Improving a minibinder against a bacterial tail assembly chaperone

The target is a tail assembly chaperone from bacteria, and the sequence shown may be only one domain of it. The binder is a 92-residue minibinder with three helices. Its starting form has no reliably modelled placement on the target, so its contacts cannot be described. Binding effects here are predictions, obtained by scoring interfaces that a model built; structures and outcomes alike are computed, not measured.

Target sequence: MTGPVYLTIGGKERKLRYDINAAADMEELMGGKSLLYVLSNPMAAGFSAIRILLWGGLKQAEKGLTLQRVGLMMQEYMESGGSVESLAAKIGDAVRKSKIMGEETTEETVESGDLGNGQ
Starting design: SSSSSSSSISSLVHSLLLQFTLVAEILSASGKYRIFKKSVRFIVKRSGGDDDRVYYEVRQMLERLRKLGLISKEEMERYEEDLEEIVEENRR

In silico complex, binder last:
Amino acid sequence: MTGPVYLTIGGKERKLRYDINAAADMEELMGGKSLLYVLSNPMAAGFSAIRILLWGGLKQAEKGLTLQRVGLMMQEYMESGGSVESLAAKIGDAVRKSKIMGEETTEETVESGDLGNGQ
Amino acid sequence: SSSSSSSSISSLVHSLLLQFTLVAEILSASGKYRIFKKSVRFIVKRSGGDDDRVYYEVRQMLERLRKLGLISKEEMERYEEDLEEIVEENRR
């Protein structure tokens, strides 16, 4: 788990890692909604959410990183042949490996979010 | 060539692809089916009746997910059945 995921973006290889401070900052930017709610809500994952998630994972190693700069990095990444899908896969992997979502007990998270009242 | 419905469908399907990719390693198969069905219903309601475009865009998304290893051939077939059912349901 503890190893960071690496992503080449914005011209260099960057660490993508989530901690509790990043999770809190991301939730604030998403209007106070929990990360689990956003990840479990159909159609919640758009460019806005991906940019916030990427920002939260990069900012531990990239001081002063802004959402606008992340947006430009994403654009350059895609122009260089990258895909937003590959970014999303990296984010999902990094979120899972960081254990900020409590992956060992995801049954409660998944079942209450997706199966119980998943409307 | 640039109908609003077509652009809207493409954007919405792309959002679904991203959602699926983000949660693929977190959610169970039934959780993923649930997200798919709810999202396709949302897309169809906003499609303006452009069923051919919905089929095309969603099938392209499913092929992408399969290439990423996020769904199996069997799951893709199930999603295609659900897609057809939802489009048919909305045509009335």

The site combines helices and loops of the target. Nonpolar helix residues such as Leu39, Ile50, Val84 and Ala88 lie near a loop running from Asn41 to Gly46. Charge comes from Glu85 and Arg96 on helices, and from Glu107 in a second loop. Each mutant below is compared with the working design, the best found up to that point.

1. The first mutant, L22I/G31R, changes one position in the binder's helix 1 and one in helix 2. The pair is predicted to be helpful and becomes the working design. Ile22 now packs against the target's Leu39, Ile50 and Ala88, while Arg31 forms a salt bridge with the target's Glu104. A nonpolar side chain among nonpolar neighbors and a positive charge beside a negative one both make chemical sense. With no dependable starting pose, the gain cannot be divided between them.

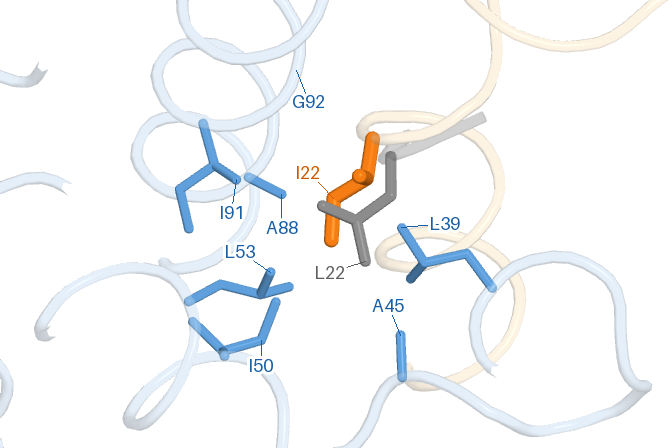
L22I on the binder, with the old side chain in gray, the new one in orange and target residues including Leu39, Ile50 and Ala88 in blue. Dashes in these pictures mark polar contacts in a single prediction; the description keeps to bonds found in a majority of the models.

2. S15L/S39L places leucine at two serine positions, one in helix 1 and one in helix 2. Computed binding goes down, so the working design stays. Before the change, binder Ser15 hydrogen-bonds through its side chain to the backbone of the target's Ala45, and Ser39 lightly touches Pro42 and Met43. The mutant has no trustworthy pose. Leucine cannot make that side-chain hydrogen bond, which may contribute, but the two mutations are not separated.

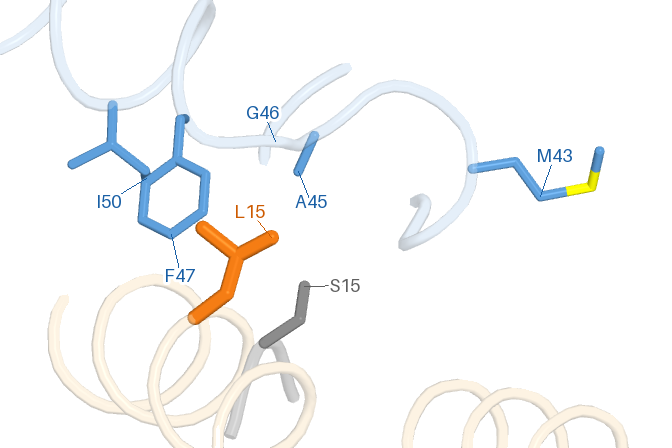
S15L on the binder, near target residues Ala45, Gly46 and Phe47.

3. S15W tests tryptophan alone at the same helix 1 position. It is predicted to be harmful and is set aside. Trp15 packs against the target's Ala45, Gly46 and Phe47, but the serine's hydrogen bond to the Ala45 backbone disappears, as does one between binder His14 and the target's Glu85. The added aromatic surface perhaps does not repay those polar losses in this version of the binder.

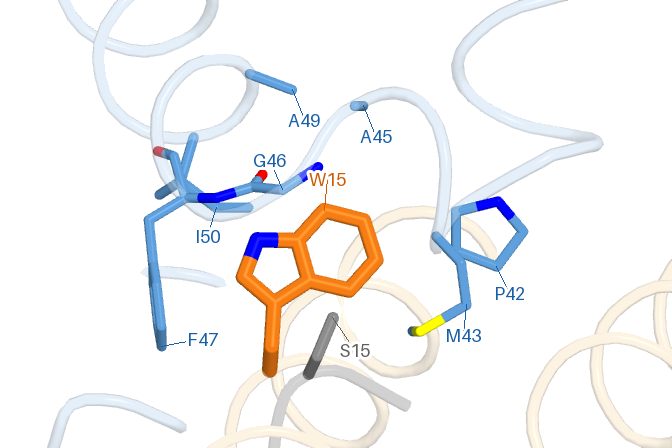
S15W on the binder, near target residues Ala45, Gly46 and Phe47.

4. I22Y/E25W alters helix 1 and the loop that follows it. Predicted affinity decreases by a large margin, and the working design is kept. It has Ile22 packed against the target's Leu39, Ile50 and Ala88, and Glu25 in a salt bridge with Arg96. The mutant's own pose is unreliable. Tryptophan carries no charge to pair with Arg96, a likely part of the cost, though tyrosine at 22 may matter too.

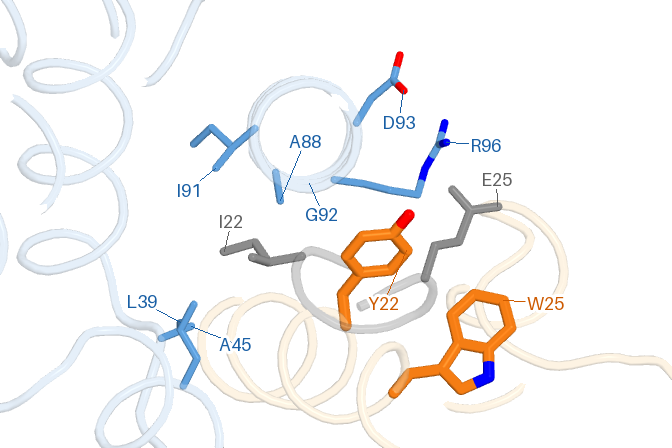
I22Y and E25W laid onto the earlier design's pose, with target residues Leu39, Ala88 and Arg96 among those drawn.

5. Q19N/S30N puts asparagine at a helix 1 and a helix 2 position. This mutant is predicted to destabilize the complex and goes no further. Gln19 is a busy residue in the working design: its side chain hydrogen-bonds to the backbone of the target's Leu39, Asn41, Met43 and Ala44, and it also packs against Ala45. Ser30 has no lasting target contact. Asparagine is shorter than glutamine and may not sustain that network, but the mutant's pose is too uncertain to confirm this.

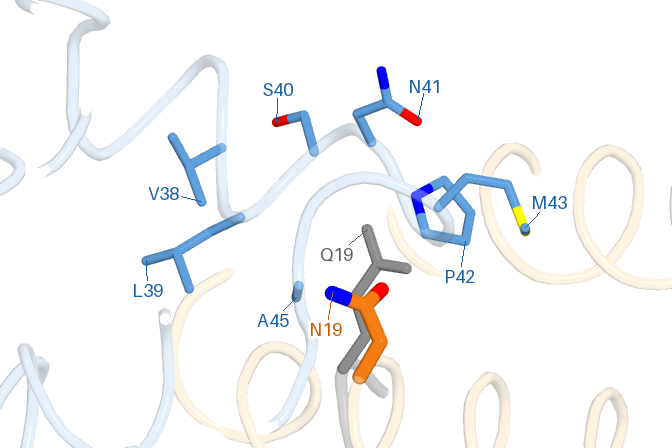
Q19N on the binder, near target residues Leu39, Asn41 and Met43.

6. S39M/R64H modifies helix 2 and helix 3. Computed binding goes down, leaving the working design in place. There, Ser39 only grazes the target's Pro42 and Met43, whereas Arg64 forms a salt bridge with Glu85. Histidine is less dependably charged than arginine, so a weaker pairing with Glu85 is one plausible reason. No reliable mutant pose exists to test it, and the methionine's share is unknown.

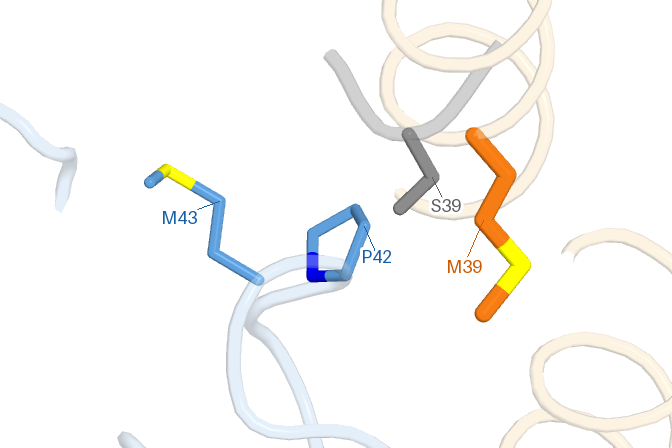
S39M on the binder, near target residues Pro42 and Met43.

7. E25L/F42Y combines a loop mutation with one in helix 2. The result is predicted to be strongly harmful, and the pair is dropped. The working design uses Glu25 for its salt bridge with the target's Arg96 and Phe42 for packing against Met43. Leucine has no charge to offer Arg96, which may explain part of the fall. Tyrosine's added polar group could also count, and the mutant lacks a dependable pose.

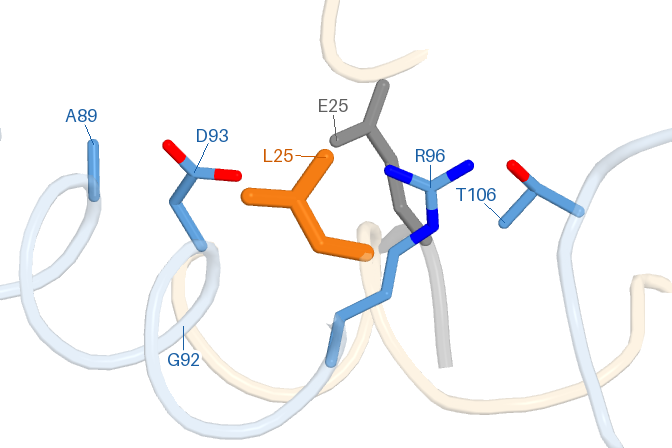
E25L on the binder, near target residues Gly92 and Arg96.

8. S39H introduces histidine alone in helix 2, and predicted affinity decreases. The working design is unchanged. His39 packs against the target's Pro42, a firmer contact than serine made, but changes elsewhere accompany it. Leu12 no longer packs against Met43, Ser15 loses its hydrogen bond to the Ala45 backbone, and Gln19 exchanges a backbone bond at Met43 for one at Val38. One better local contact seemingly does not offset the losses around it.

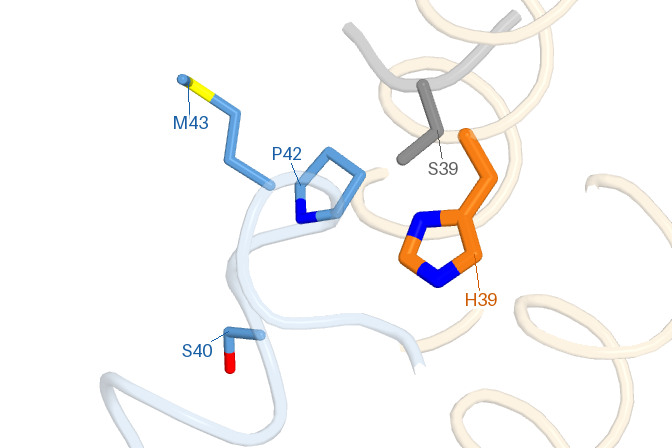
S39H on the binder, near target residues Ser40, Pro42 and Met43.

9. S15F/L18Y brings two aromatic residues into helix 1. The mutant is predicted to destabilize the complex severely and is rejected. In the working design, Ser15 hydrogen-bonds to the target's Ala45 backbone and Leu18 packs against Ile50, Val84 and Glu85. Tyrosine adds bulk and polarity where leucine had a nonpolar fit, a possible source of trouble. Without a reliable pose, neither mutation can be singled out.

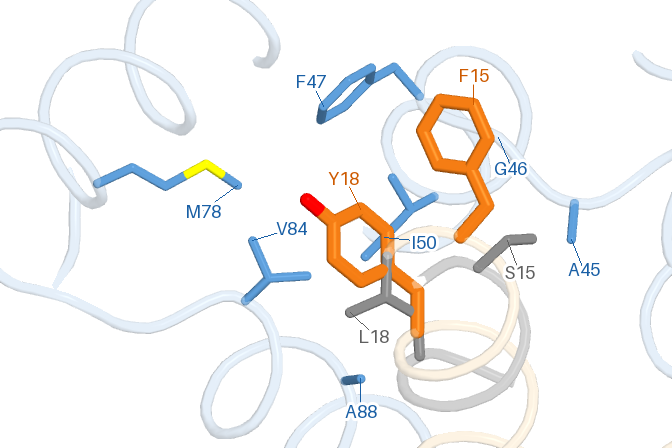
S15F and L18Y on the binder, near target residues Ala45, Phe47, Ile50 and Val84.

10. L16A trims a helix 1 side chain. It is predicted to be harmful, so leucine remains in the working design. Leu16 has only a slight contact with the target's Met43. Alanine offers less nonpolar surface, but so small a contact does not fully account for the decline, and the mutant's placement is uncertain.

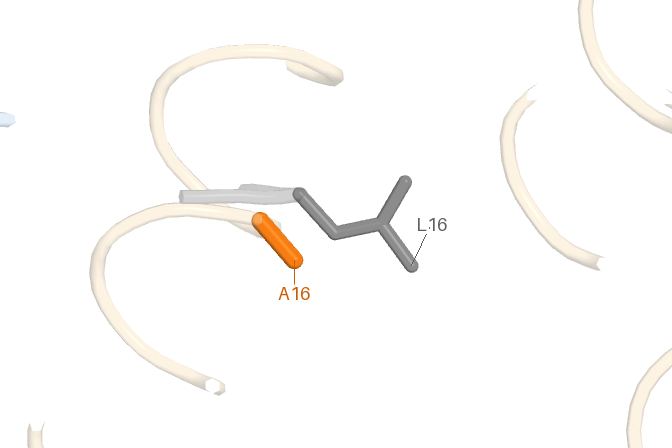
L16A on the binder, with no target residue close enough to be drawn.

11. S15I/I35L changes helix 1 and helix 2. Computed binding goes down, and neither mutation is retained. Ser15 again gives up its side-chain hydrogen bond to the target's Ala45 backbone, which isoleucine cannot replace. Ile35, which packs against Ser40, becomes the similarly nonpolar leucine. The lost hydrogen bond is a reasonable suspect, but the pair is untested separately and its pose is unclear.

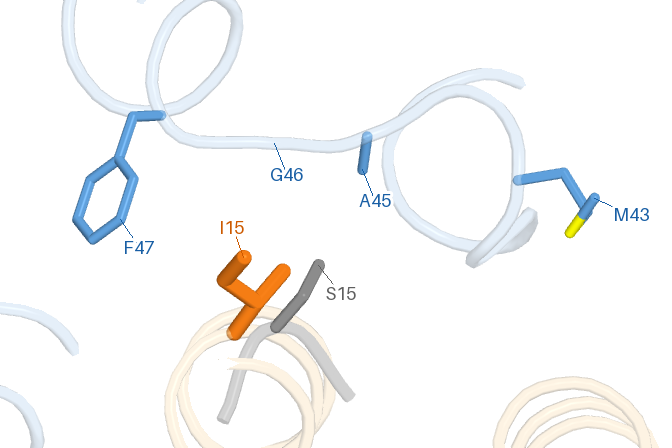
S15I on the binder, near target residues Met43, Ala45 and Phe47.

12. L18V/A29P affects helix 1 and helix 2. Predicted affinity increases, and both mutations enter the working design. Leu18 packs against the target's Ile50, Val84 and Glu85; Val18 keeps the first two and adds Ala45 in place of Glu85. A compact nonpolar side chain plausibly suits these neighbors. Position 29 has no lasting target contact before or after, so the contacts cannot show whether proline helps.

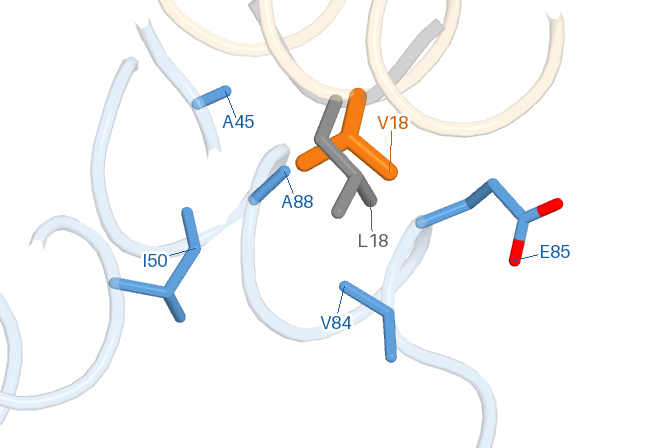
L18V on the binder, near target residues Ala45, Ile50 and Val84.

13. V18W/I43M enlarges the new valine and alters helix 2. The mutant is predicted to be harmful and is not adopted. Trp18 reaches more of the target, adding Gly46, Ala49 and Leu53 to valine's contacts. However, the pose shifts, binder position 43 stops packing against the target's Met43, and His14 loses its contacts with Glu85. Tryptophan's bulk may drive the shift, although the second mutation clouds that reading.

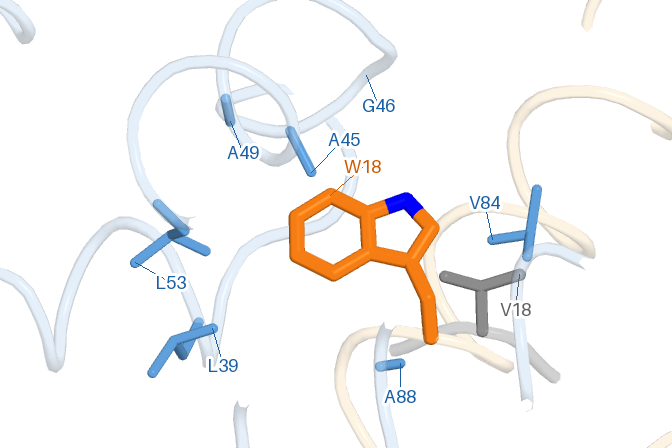
V18W on the binder, near target residues Ala45, Leu53 and Val84.

14. V18M/K38W tries a flexible nonpolar residue in helix 1 and an aromatic one in helix 2. Computed binding goes down sharply, and the working design stands. Met18 still packs against the target's Ala45, Ile50 and Val84, and Trp38 still packs against Pro42, as lysine did. His14 loses packing with Glu85, and Gln19 with Ala44. These modest differences do not explain so large a drop.

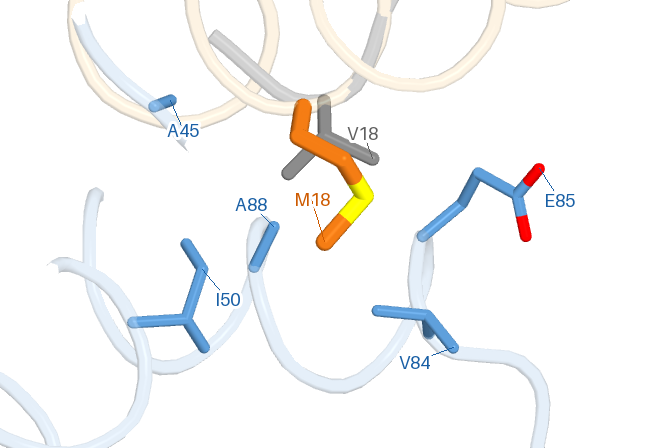
V18M on the binder, near target residues Ala45, Ile50 and Val84.

15. S15W returns, now in a binder carrying Val18 and Pro29. This time it is predicted to be greatly helpful, and it becomes the working design. Ser15 here only lightly touches the target's Met43, Ala45 and Gly46, without its earlier hydrogen bond. Trp15 packs against Ala45, Gly46, Phe47 and Val84. His14 still loses its contacts with Glu85, and Gln19 its packing with Ala45. With less to give up at position 15, the broad aromatic surface may now pay off.

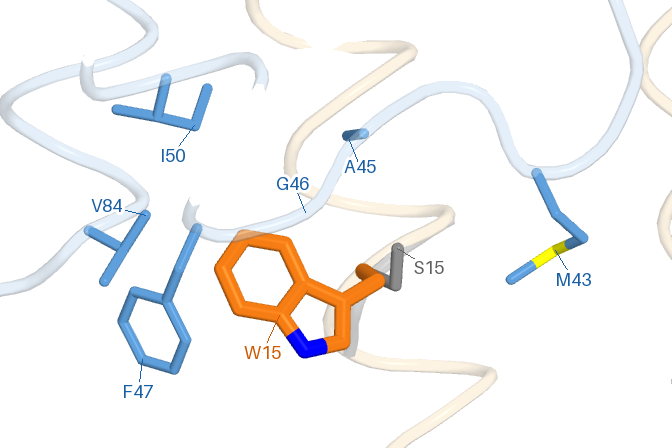
S15W on the binder carrying Val18 and Pro29, near target residues Ala45, Gly46, Phe47 and Val84.

16. R31Y/R64L removes a positive charge from helix 2 and another from helix 3. It is predicted to destabilize the complex greatly, so both arginines stay. Arg31 packs against the target's Ser40, Thr106 and Glu107, whereas Tyr31 just brushes Ser40. Arg64's salt bridge with Glu85 vanishes, since leucine is uncharged. Lost charge near acidic residues is a sensible explanation, with the two contributions unresolved.

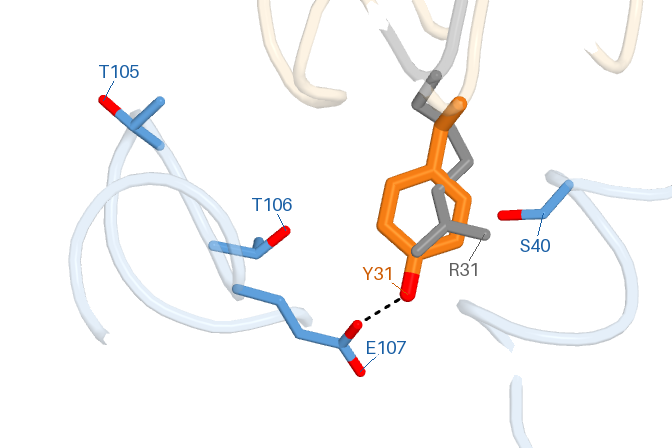
R31Y on the binder, near target residues Ser40, Thr106 and Glu107.

17. R34H/K38R makes two exchanges in helix 2. The mutant is predicted to be harmless, with binding about the same, and it is not carried forward. Arg34's faint contact with the target's Glu107 disappears, while Arg38 packs against Pro42 just as Lys38 did. Ile26 loses its packing against Gly92. Keeping a long, positively charged side chain at 38 may help explain the small effect.

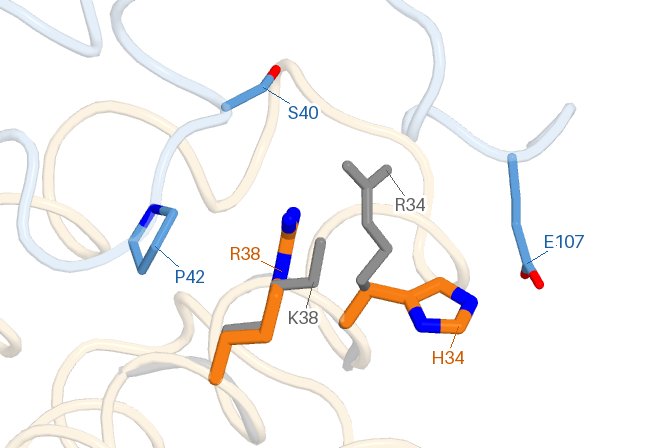
R34H and K38R on the binder, near target residues Pro42 and Glu107.

The best design overall is the S15W mutant from paragraph 15, which combines W15, V18, I22, P29 and R31. It is predicted to bind far better than the starting design, through a confidently modelled interface.

Final design: SSSSSSSSISSLVHWLLVQFTIVAEILSPSRKYRIFKKSVRFIVKRSGGDDDRVYYEVRQMLERLRKLGLISKEEMERYEEDLEEIVEENRR

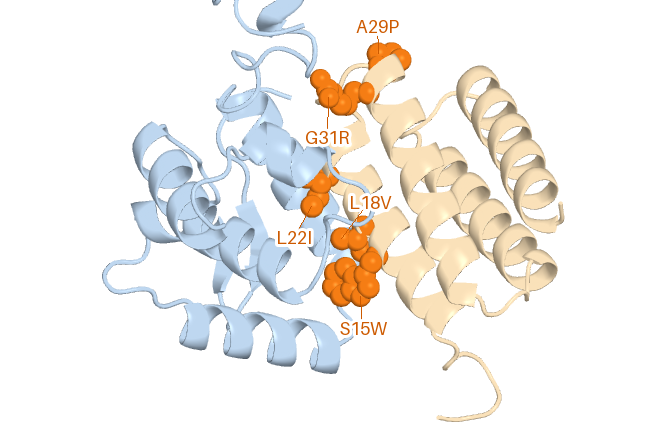
The whole final complex, with the target in pale blue, the binder in pale orange and the side chains that differ from the start as orange spheres.

What does this target want from a binder? The predictions favor a nonpolar helix 1 face: tryptophan at 15 against Ala45, Gly46, Phe47 and Val84, valine at 18, and isoleucine at 22 beside Ala88. The value of Trp15 depends on its surroundings, since the same mutation fails before Val18 and Pro29 are present. Larger residues at 18 all fare poorly, though always alongside another mutation.

Gln19 is worth keeping for its hydrogen bonds to the target's loop backbone. Around it, Leu12, Leu16, Phe42 and Ile43 supply nonpolar packing against Met43. Small Ser39 is also favored: it hydrogen-bonds to the Met43 backbone in the final model, and leucine, methionine and histidine there all accompany weaker predictions.

Charge should match the target. The predictions favor Glu25 opposite Arg96, Arg64 opposite Glu85, and Arg31 near Glu107. Uncharged replacements at these positions are best avoided, although each was tried only with a partner mutation. Position 38 appears to tolerate lysine or arginine against Pro42. Finally, more contact is not always better: Trp18 touches more of the target yet is predicted to bind less well.